# Nanobody substitutions against a four-helix bundle protein

The target was a four-helix bundle protein from the PVC group.

Target sequence: MYRYTLEAIKFIDELPKEKTSETIGNQLLRSATSIGANMVEANAASSRRDYTNFFNYALKSANETKFWLGLLRDSGKADKNRANKLLKETTEIANILASSILTLKGKR

Starting nanobody, numbered sequentially along the chain: EVKLVESGGGLVQPGGSLRLSCAASGSVSSIIIMGWYRQTPGKQRDLVADIFGKDNANYGDSVKGRFTISRDNTKNTVYLQMNSLKPEDTAVYYCYGIYLFSPPYWGQGTQVTVSS

This is the structural model for those sequences.
């Protein structure tokens, strides 16, 4: 997780210095770092309900990150191969979170 | 890597008791939730019970009041005490664990059969 976030930061730092790229990059930074932040909160949770809720928040942030990465790729603002690599990693994180949430909800 | 190994299954008469154990090995201090699912042939898996941390237990409706889950973090082991067993409790019981940033861990299962 930490290494993924550092790679996302590097990707954002290398975006074109254009107003739209910077604005989308700021949203990507917020959502990508929120994934890890919610997992830290999950690790410190005081109840099963709170633990599950932080997994849900992390999943929402992961799906938002996929949207911003896709937007940067498809608008031509970022290198397609680098965006696709991060999209793949973000999708893997989202799938792990979704699987854990289903198990916690008794739907396995 | 985490491995989960179940034990304690078997054949028991209705009204009897069994105690299942699930021993975890590897990076077990990171697993905050451990518990049990069960599956009867041709049906989906059902949540039986799990435990958050040391003492925060959660139970499926069909086992509440009959089953008790407990956890011994010193031995990295979770236990399921099954009392007042019924034929509908017959299933393969799977241990599971939730770890941050990995899919849920699953044991191989242990058979519990409740029959006269």

All structures and binding effects were predicted by computation, and none was measured.

## Ile32Asn

With Ile32Asn in CDR1, affinity was predicted to increase. Isoleucine had rested against target Tyr51, and asparagine kept that contact while adding a hydrogen bond to it. Its small amide probably suited a tyrosine, which offers a polar hydroxyl as well as a ring. This variant became the parent sequence.

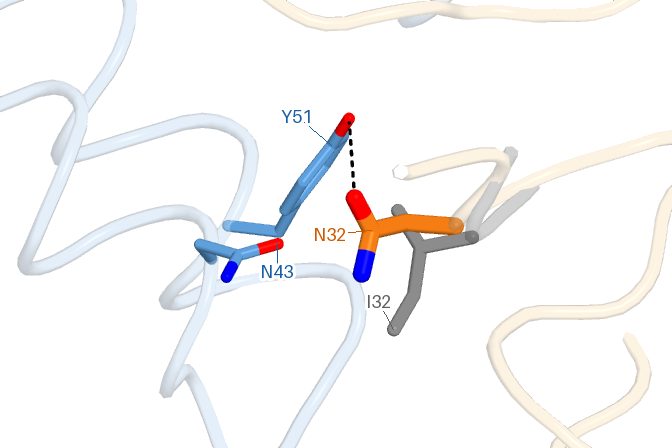
Ile32Asn beside target Asn43 and Tyr51, with the old side chain in gray, the new one in orange and target residues in blue. In every panel, a dashed line is a polar contact in that particular model; the discussion ignores those that don't recur across predictions.

## Ile33Phe and Pro103Val

Together, Ile33Phe and Pro103Val severely compromised predicted affinity. Ile33 in CDR1 had lain against target Tyr51, and Pro103 in CDR3 against target Ile96. The variant could not be placed reliably on the target. Crowding by the new ring or loss of proline's rigidity might have been responsible, but the two were not separated.

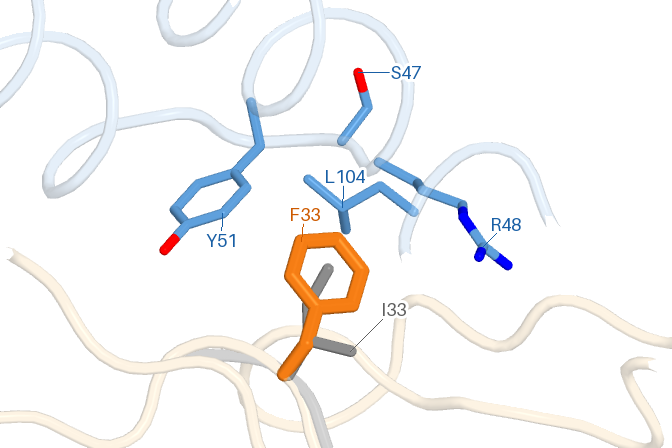
Ile33Phe with target Ser47, Arg48, Tyr51 and Leu104.

## Ile98Val

With Ile98Val in CDR3, modelled binding held steady. Valine, one carbon smaller, retained target Tyr51, Phe55 and Leu104 but no longer reached Ser100 or Thr103. The hydrophobic contacts therefore appeared to matter more than the polar neighbors. The parent sequence was unchanged.

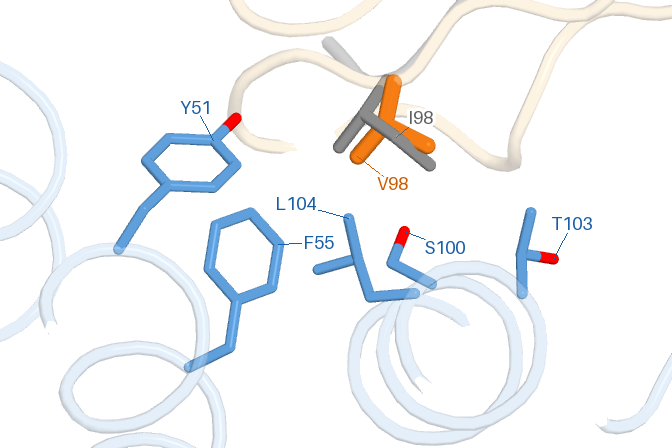
Ile98Val with target Tyr51, Phe55, Ser100, Thr103 and Leu104.

## Phe52Trp and Ser102His

Predicted binding of the Phe52Trp and Ser102His variant showed a loss relative to the parent sequence. In CDR2, tryptophan covered the same surface as phenylalanine, target Ala45 through Arg48 and Tyr51. In CDR3, histidine only grazed target Ile96 and Ser100, as serine had. The added bulk thus gained no new partners, and binder Arg45 lost contact with target Arg108. Neither substitution could be singled out.

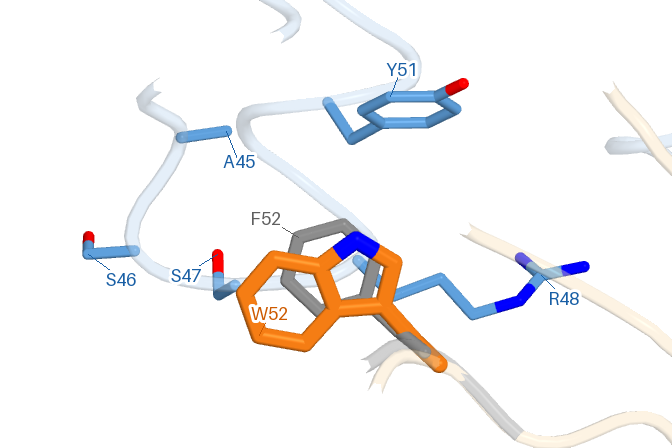
Phe52Trp with target Ala45, Ser46, Ser47, Arg48 and Tyr51.

## Phe52Leu and Pro104Leu

With Phe52Leu and Pro104Leu, engagement with the target was predicted to fade sharply, and no dependable complex emerged. The pair removed both the aromatic ring spanning target Ala45 through Arg48 and a CDR3 proline seated against target Ser99 and Ser100. Disturbing two separate patches at once may have been too costly.

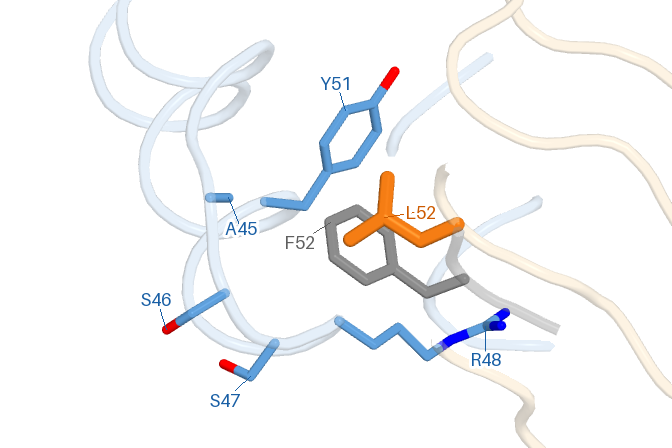
Phe52Leu with target Ala45, Ser46, Ser47, Arg48 and Tyr51.

## Asn32Phe

Asn32Phe was predicted to be a large setback. Phenylalanine touched target Asn43 and Tyr51 but could not replace the hydrogen bond to Tyr51. In the framework, binder Tyr37 exchanged its contacts with target Lys107 and Arg108 for a hydrogen bond to Arg48, and binder Leu47 left target Gly106. These distant changes suggested that the bulky ring had shifted the whole nanobody.

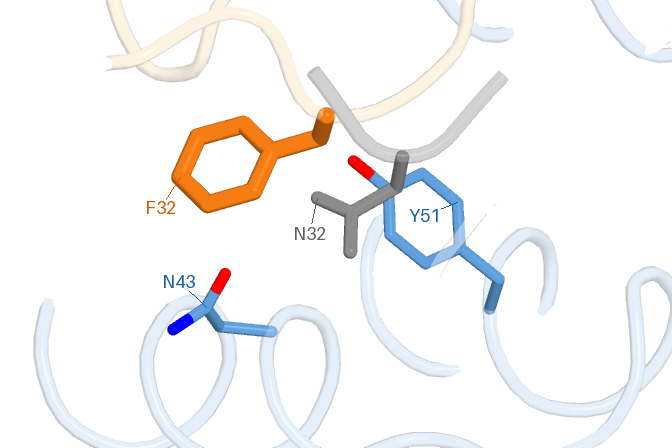
Asn32Phe with target Asn43 and Tyr51.

## Ile98Val and Phe101Tyr

When Ile98Val was combined with Phe101Tyr, predicted affinity increased. Val98 again kept target Tyr51, Phe55 and Leu104. Tyr101, also in CDR3, stayed against target Met1 but lost Met39 in this model, while binder Leu100 gained target Ala42. Since Ile98Val alone had been neutral, the gain probably depended on the tyrosine, although no hydrogen bond from its hydroxyl explained it. Both substitutions entered the parent sequence.

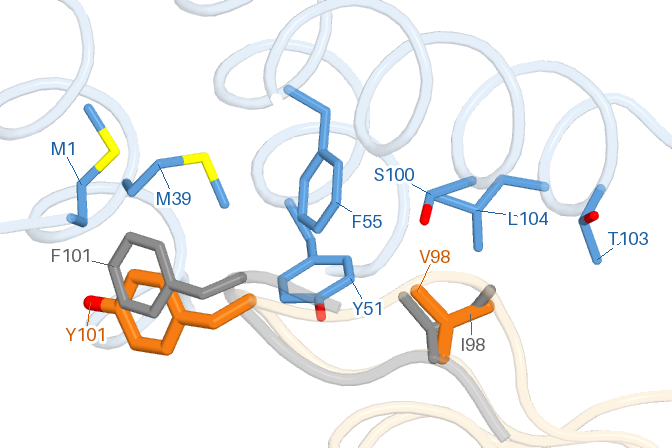
Ile98Val and Phe101Tyr with target Met1, Met39, Tyr51, Phe55, Ser100, Thr103 and Leu104.

## Phe52Leu

The Phe52Leu substitution alone compromised predicted affinity. Leucine kept target Ser47 and Tyr51 but gave up the ring's contacts with Ala45, Ser46 and Arg48. A new hydrogen bond from binder Asn56 to the backbone of target Ser46 apparently did not make up for the reduced coverage.

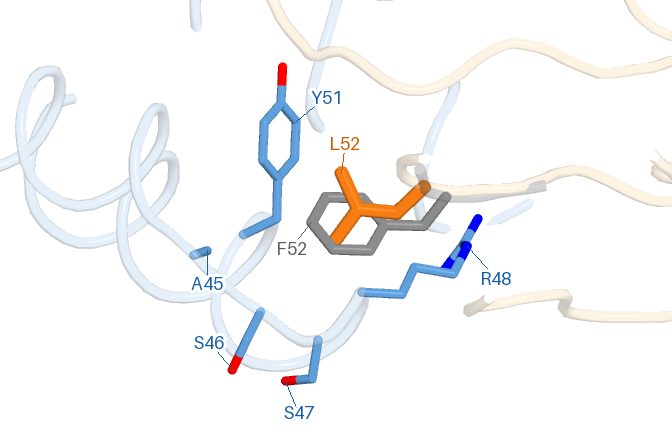
Phe52Leu with target Ala45, Ser46, Ser47, Arg48 and Tyr51.

## Phe52Leu and Tyr99Pro

With Phe52Leu and Tyr99Pro together, modelled binding improved. Tyr99 in CDR3 had only brushed target Tyr51 and Phe55, whereas the backbone at Pro99 formed a hydrogen bond to Tyr51. Leu52 lay against target Ser46, Ser47 and Tyr51, and binder Asn56 again bonded to the Ser46 backbone. Binder Asn32 moved its hydrogen bond from target Tyr51 to Asn43, and binder Ile33 gained target Arg48.

Because Phe52Leu alone had been unfavorable in the same background, the gain pointed to Pro99, whose ring may have held the loop in a shape suited to Tyr51. Both substitutions were carried forward.

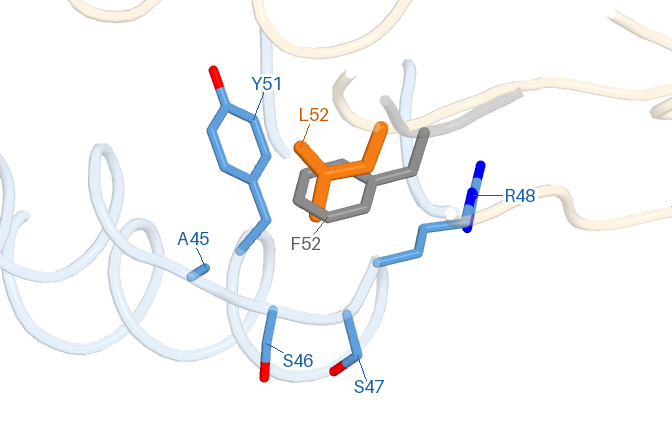
Phe52Leu with target Ala45, Ser46, Ser47, Arg48 and Tyr51.

## Lys54Thr

Predicted binding of the Lys54Thr variant was on a par with the parent sequence. Neither residue made a lasting target contact from this CDR2 position, which probably explained why removing the positive charge mattered little. The substitution was not retained.

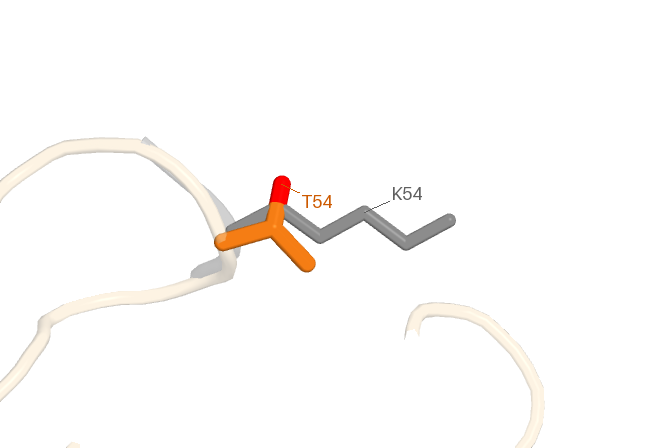
Lys54Thr, with no target residue close enough to be drawn.

## Ser102Val

The Ser102Val variant's engagement with the target was predicted to remain steady. Valine, like serine, only skimmed target Ile96 and Ser100, so its hydrophobic surface probably found little to bury against. Binder Ile33 lost target Leu104 without evident cost. Serine was kept.

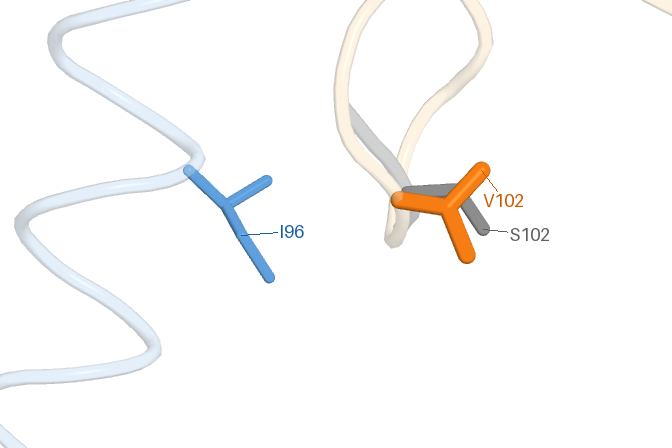
Ser102Val with target Ile96.

## Asn56Gly

Asn56Gly in CDR2 was likely neutral for predicted binding. Glycine lost the hydrogen bond to the backbone of target Ser46, while binder Arg45 gained contact with target Arg108. The bond seemed dispensable, perhaps because water could satisfy the same groups. Asn56 remained in the parent sequence.

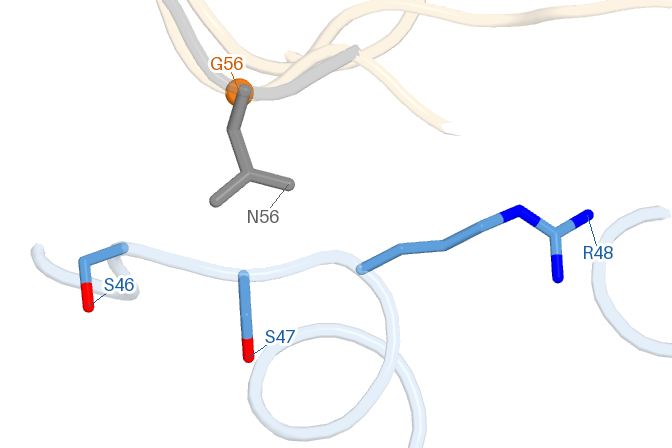
Asn56Gly with target Ser46, Ser47 and Arg48.

## Ile33Met and Lys54Thr

With Ile33Met and Lys54Thr, affinity was expected to stay level. Methionine met the same target residues as isoleucine, Arg48, Tyr51 and Leu104, and Thr54 again had no stable partner. The hydrogen bonds from binder Asn56 and Pro99 dropped out without a net penalty. Position 33 appeared to accept either a branched or a flexible nonpolar chain. Neither substitution was adopted.

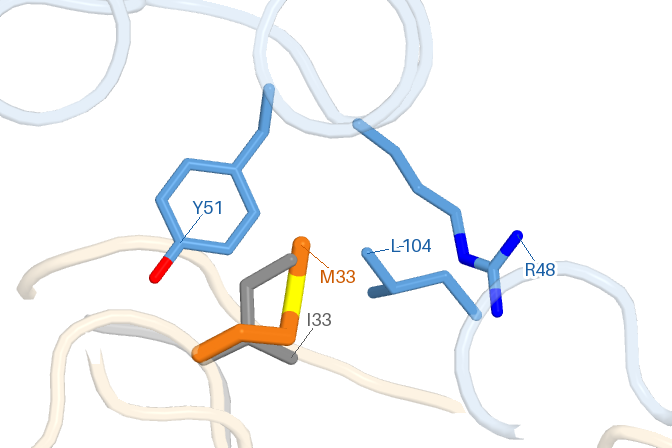
Ile33Met with target Arg48, Tyr51 and Leu104.

## Asn58Tyr and Tyr101Val

The Asn58Tyr and Tyr101Val pair reduced predicted affinity. Tyr58 in CDR2 touched target Arg48, as asparagine had. Val101 made only glancing contact with target Met1 and Ile96, whereas Tyr101 had rested on both Met1 and Met39 in the current parent sequence. Binder Val98 also lost its packing against target Tyr51. Removing the ring from the methionines was a plausible cause, but it was not tested alone.

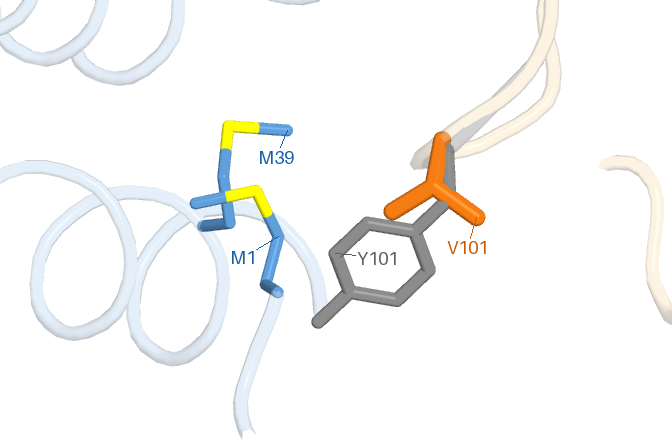
Tyr101Val with target Met1 and Met39.

## Leu52Gly and Tyr101Val

With Leu52Gly and Tyr101Val, modelled binding weakened greatly, and no credible arrangement on the target was found. Glycine left no side chain to meet target Ser46, Ser47 and Tyr51, and valine again replaced the ring beside target Met1 and Met39. The drop exceeded that of the previous Val101 variant, suggesting an added cost of emptying position 52.

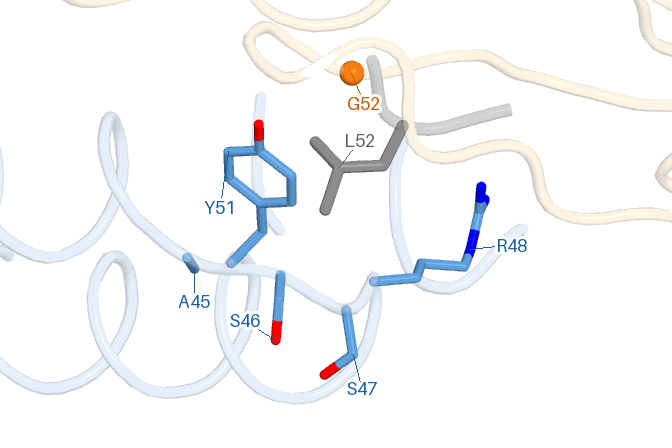
Leu52Gly with target Ala45, Ser46, Ser47, Arg48 and Tyr51.

## Leu100Val and Tyr101Trp

Predicted binding of the Leu100Val and Tyr101Trp variant fell below that of the parent sequence. Leu100 in CDR3 had reached target Met39, Ala42, Asn43, Tyr51 and Phe55, and the shorter valine lost Ala42 and Phe55. Trp101 preserved the contacts with target Met1 and Met39, but the Pro99 backbone bond disappeared. An underfilled site at position 100 fitted these changes, although a cost from tryptophan could not be excluded.

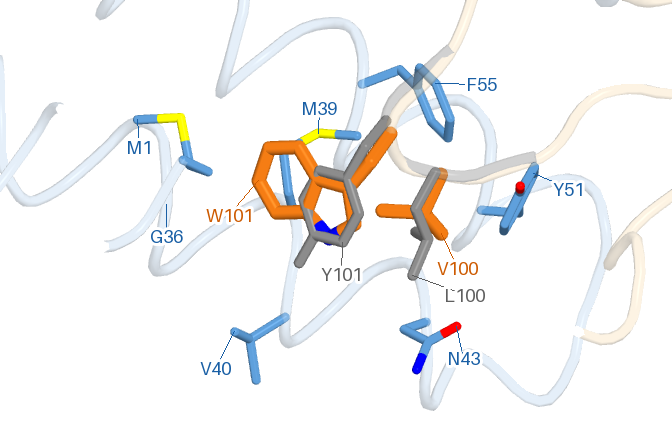
Leu100Val and Tyr101Trp with target Met1, Gly36, Met39, Val40, Asn43, Tyr51 and Phe55.

## Val98Pro

The Val98Pro variant's predicted engagement fell steeply, leaving no trustworthy model of the complex. Val98 had nestled among target Tyr51, Phe55, Ser100 and Leu104, with a backbone hydrogen bond to Tyr51. Proline lacks a backbone NH and restricts the chain, so it probably distorted a segment that had accommodated both isoleucine and valine.

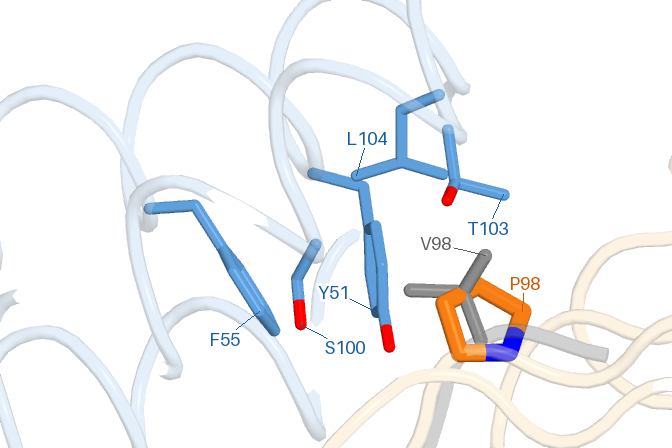
Val98Pro with target Tyr51, Phe55, Ser100, Thr103 and Leu104.

## Asn32Pro and Leu52Phe

Asn32Pro with Leu52Phe was predicted to make little difference. Pro32 stayed against target Tyr51 but lost the hydrogen bond to Asn43. Phe52 recovered target Ala45 and Arg48, while binder Leu100 lost target Phe55. Gains and losses may have cancelled, and the parent sequence was retained.

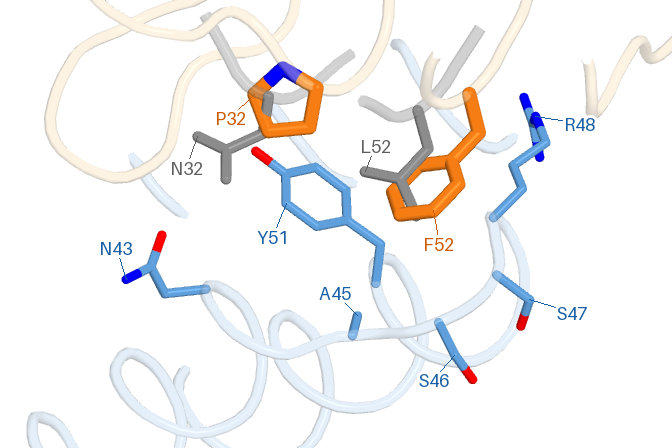
Leu52Phe and Asn32Pro with target Asn43, Ala45, Ser46, Ser47, Arg48 and Tyr51.

## Pro104Glu

With Pro104Glu, affinity was predicted to decrease. Proline had sat against target Ser99, Ser100 and Thr103. Glutamate formed hydrogen bonds to Ser99 and Thr103 and a salt bridge with target Arg108, but binder Ile33, Leu52 and Val98 lost packing against target Arg48, Ser46 and Tyr51, respectively. The new polar bonds probably failed to repay the loss of proline's rigidity and close fit.

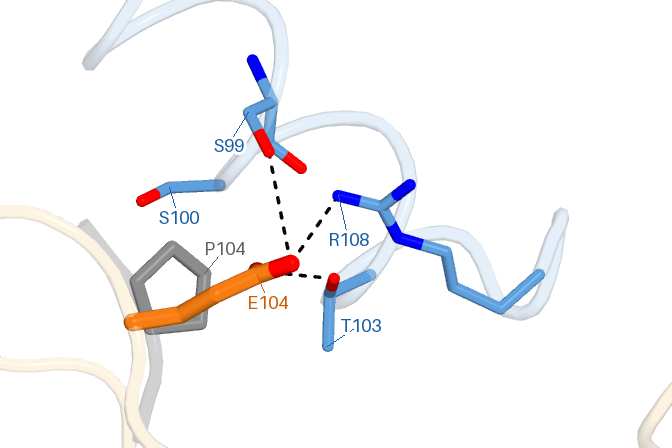
Pro104Glu with target Ser99, Ser100, Thr103 and Arg108.

## Final design and target preferences

The best design carried Ile32Asn, Phe52Leu, Ile98Val, Tyr99Pro and Phe101Tyr. Its predicted binding was far better than that of the starting nanobody, and its interface was modelled with confidence.

Final sequence: EVKLVESGGGLVQPGGSLRLSCAASGSVSSINIMGWYRQTPGKQRDLVADILGKDNANYGDSVKGRFTISRDNTKNTVYLQMNSLKPEDTAVYYCYGVPLYSPPYWGQGTQVTVSS

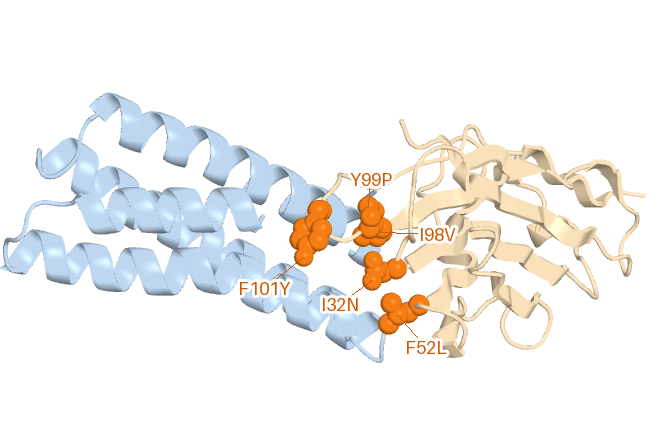
The final complex, with the target in pale blue, the binder in pale orange and side chains that differ from the start as orange spheres.

The modelled interface centered on target Tyr51, which met all three binder loops. Around it, the predictions favored a small polar residue at binder position 32, isoleucine or methionine at 33, valine or isoleucine at 98, and proline at 99. Position 52 needed a medium-sized hydrophobic side chain, with leucine proving competitive only alongside Pro99.

The predictions also favored keeping Leu100 against target Met39, Ala42 and Phe55, a ring such as Tyr101 beside target Met1 and Met39, and Pro104 against target Ser99 to Thr103. The salt bridge from binder Asp50 to target Arg48 and the contacts of framework Tyr37 and Trp106 with target Thr103 were present in both the starting and final designs but went untested. Binder positions 54, 56 and 102 each tolerated a small replacement.

The predictions argued against phenylalanine at binder position 32, proline at 98 and glutamate at 104. On the weaker evidence of paired substitutions, they also disfavored phenylalanine at 33, glycine or tryptophan at 52, valine at 100 or 101, and replacing the prolines at 103 or 104 with aliphatic residues.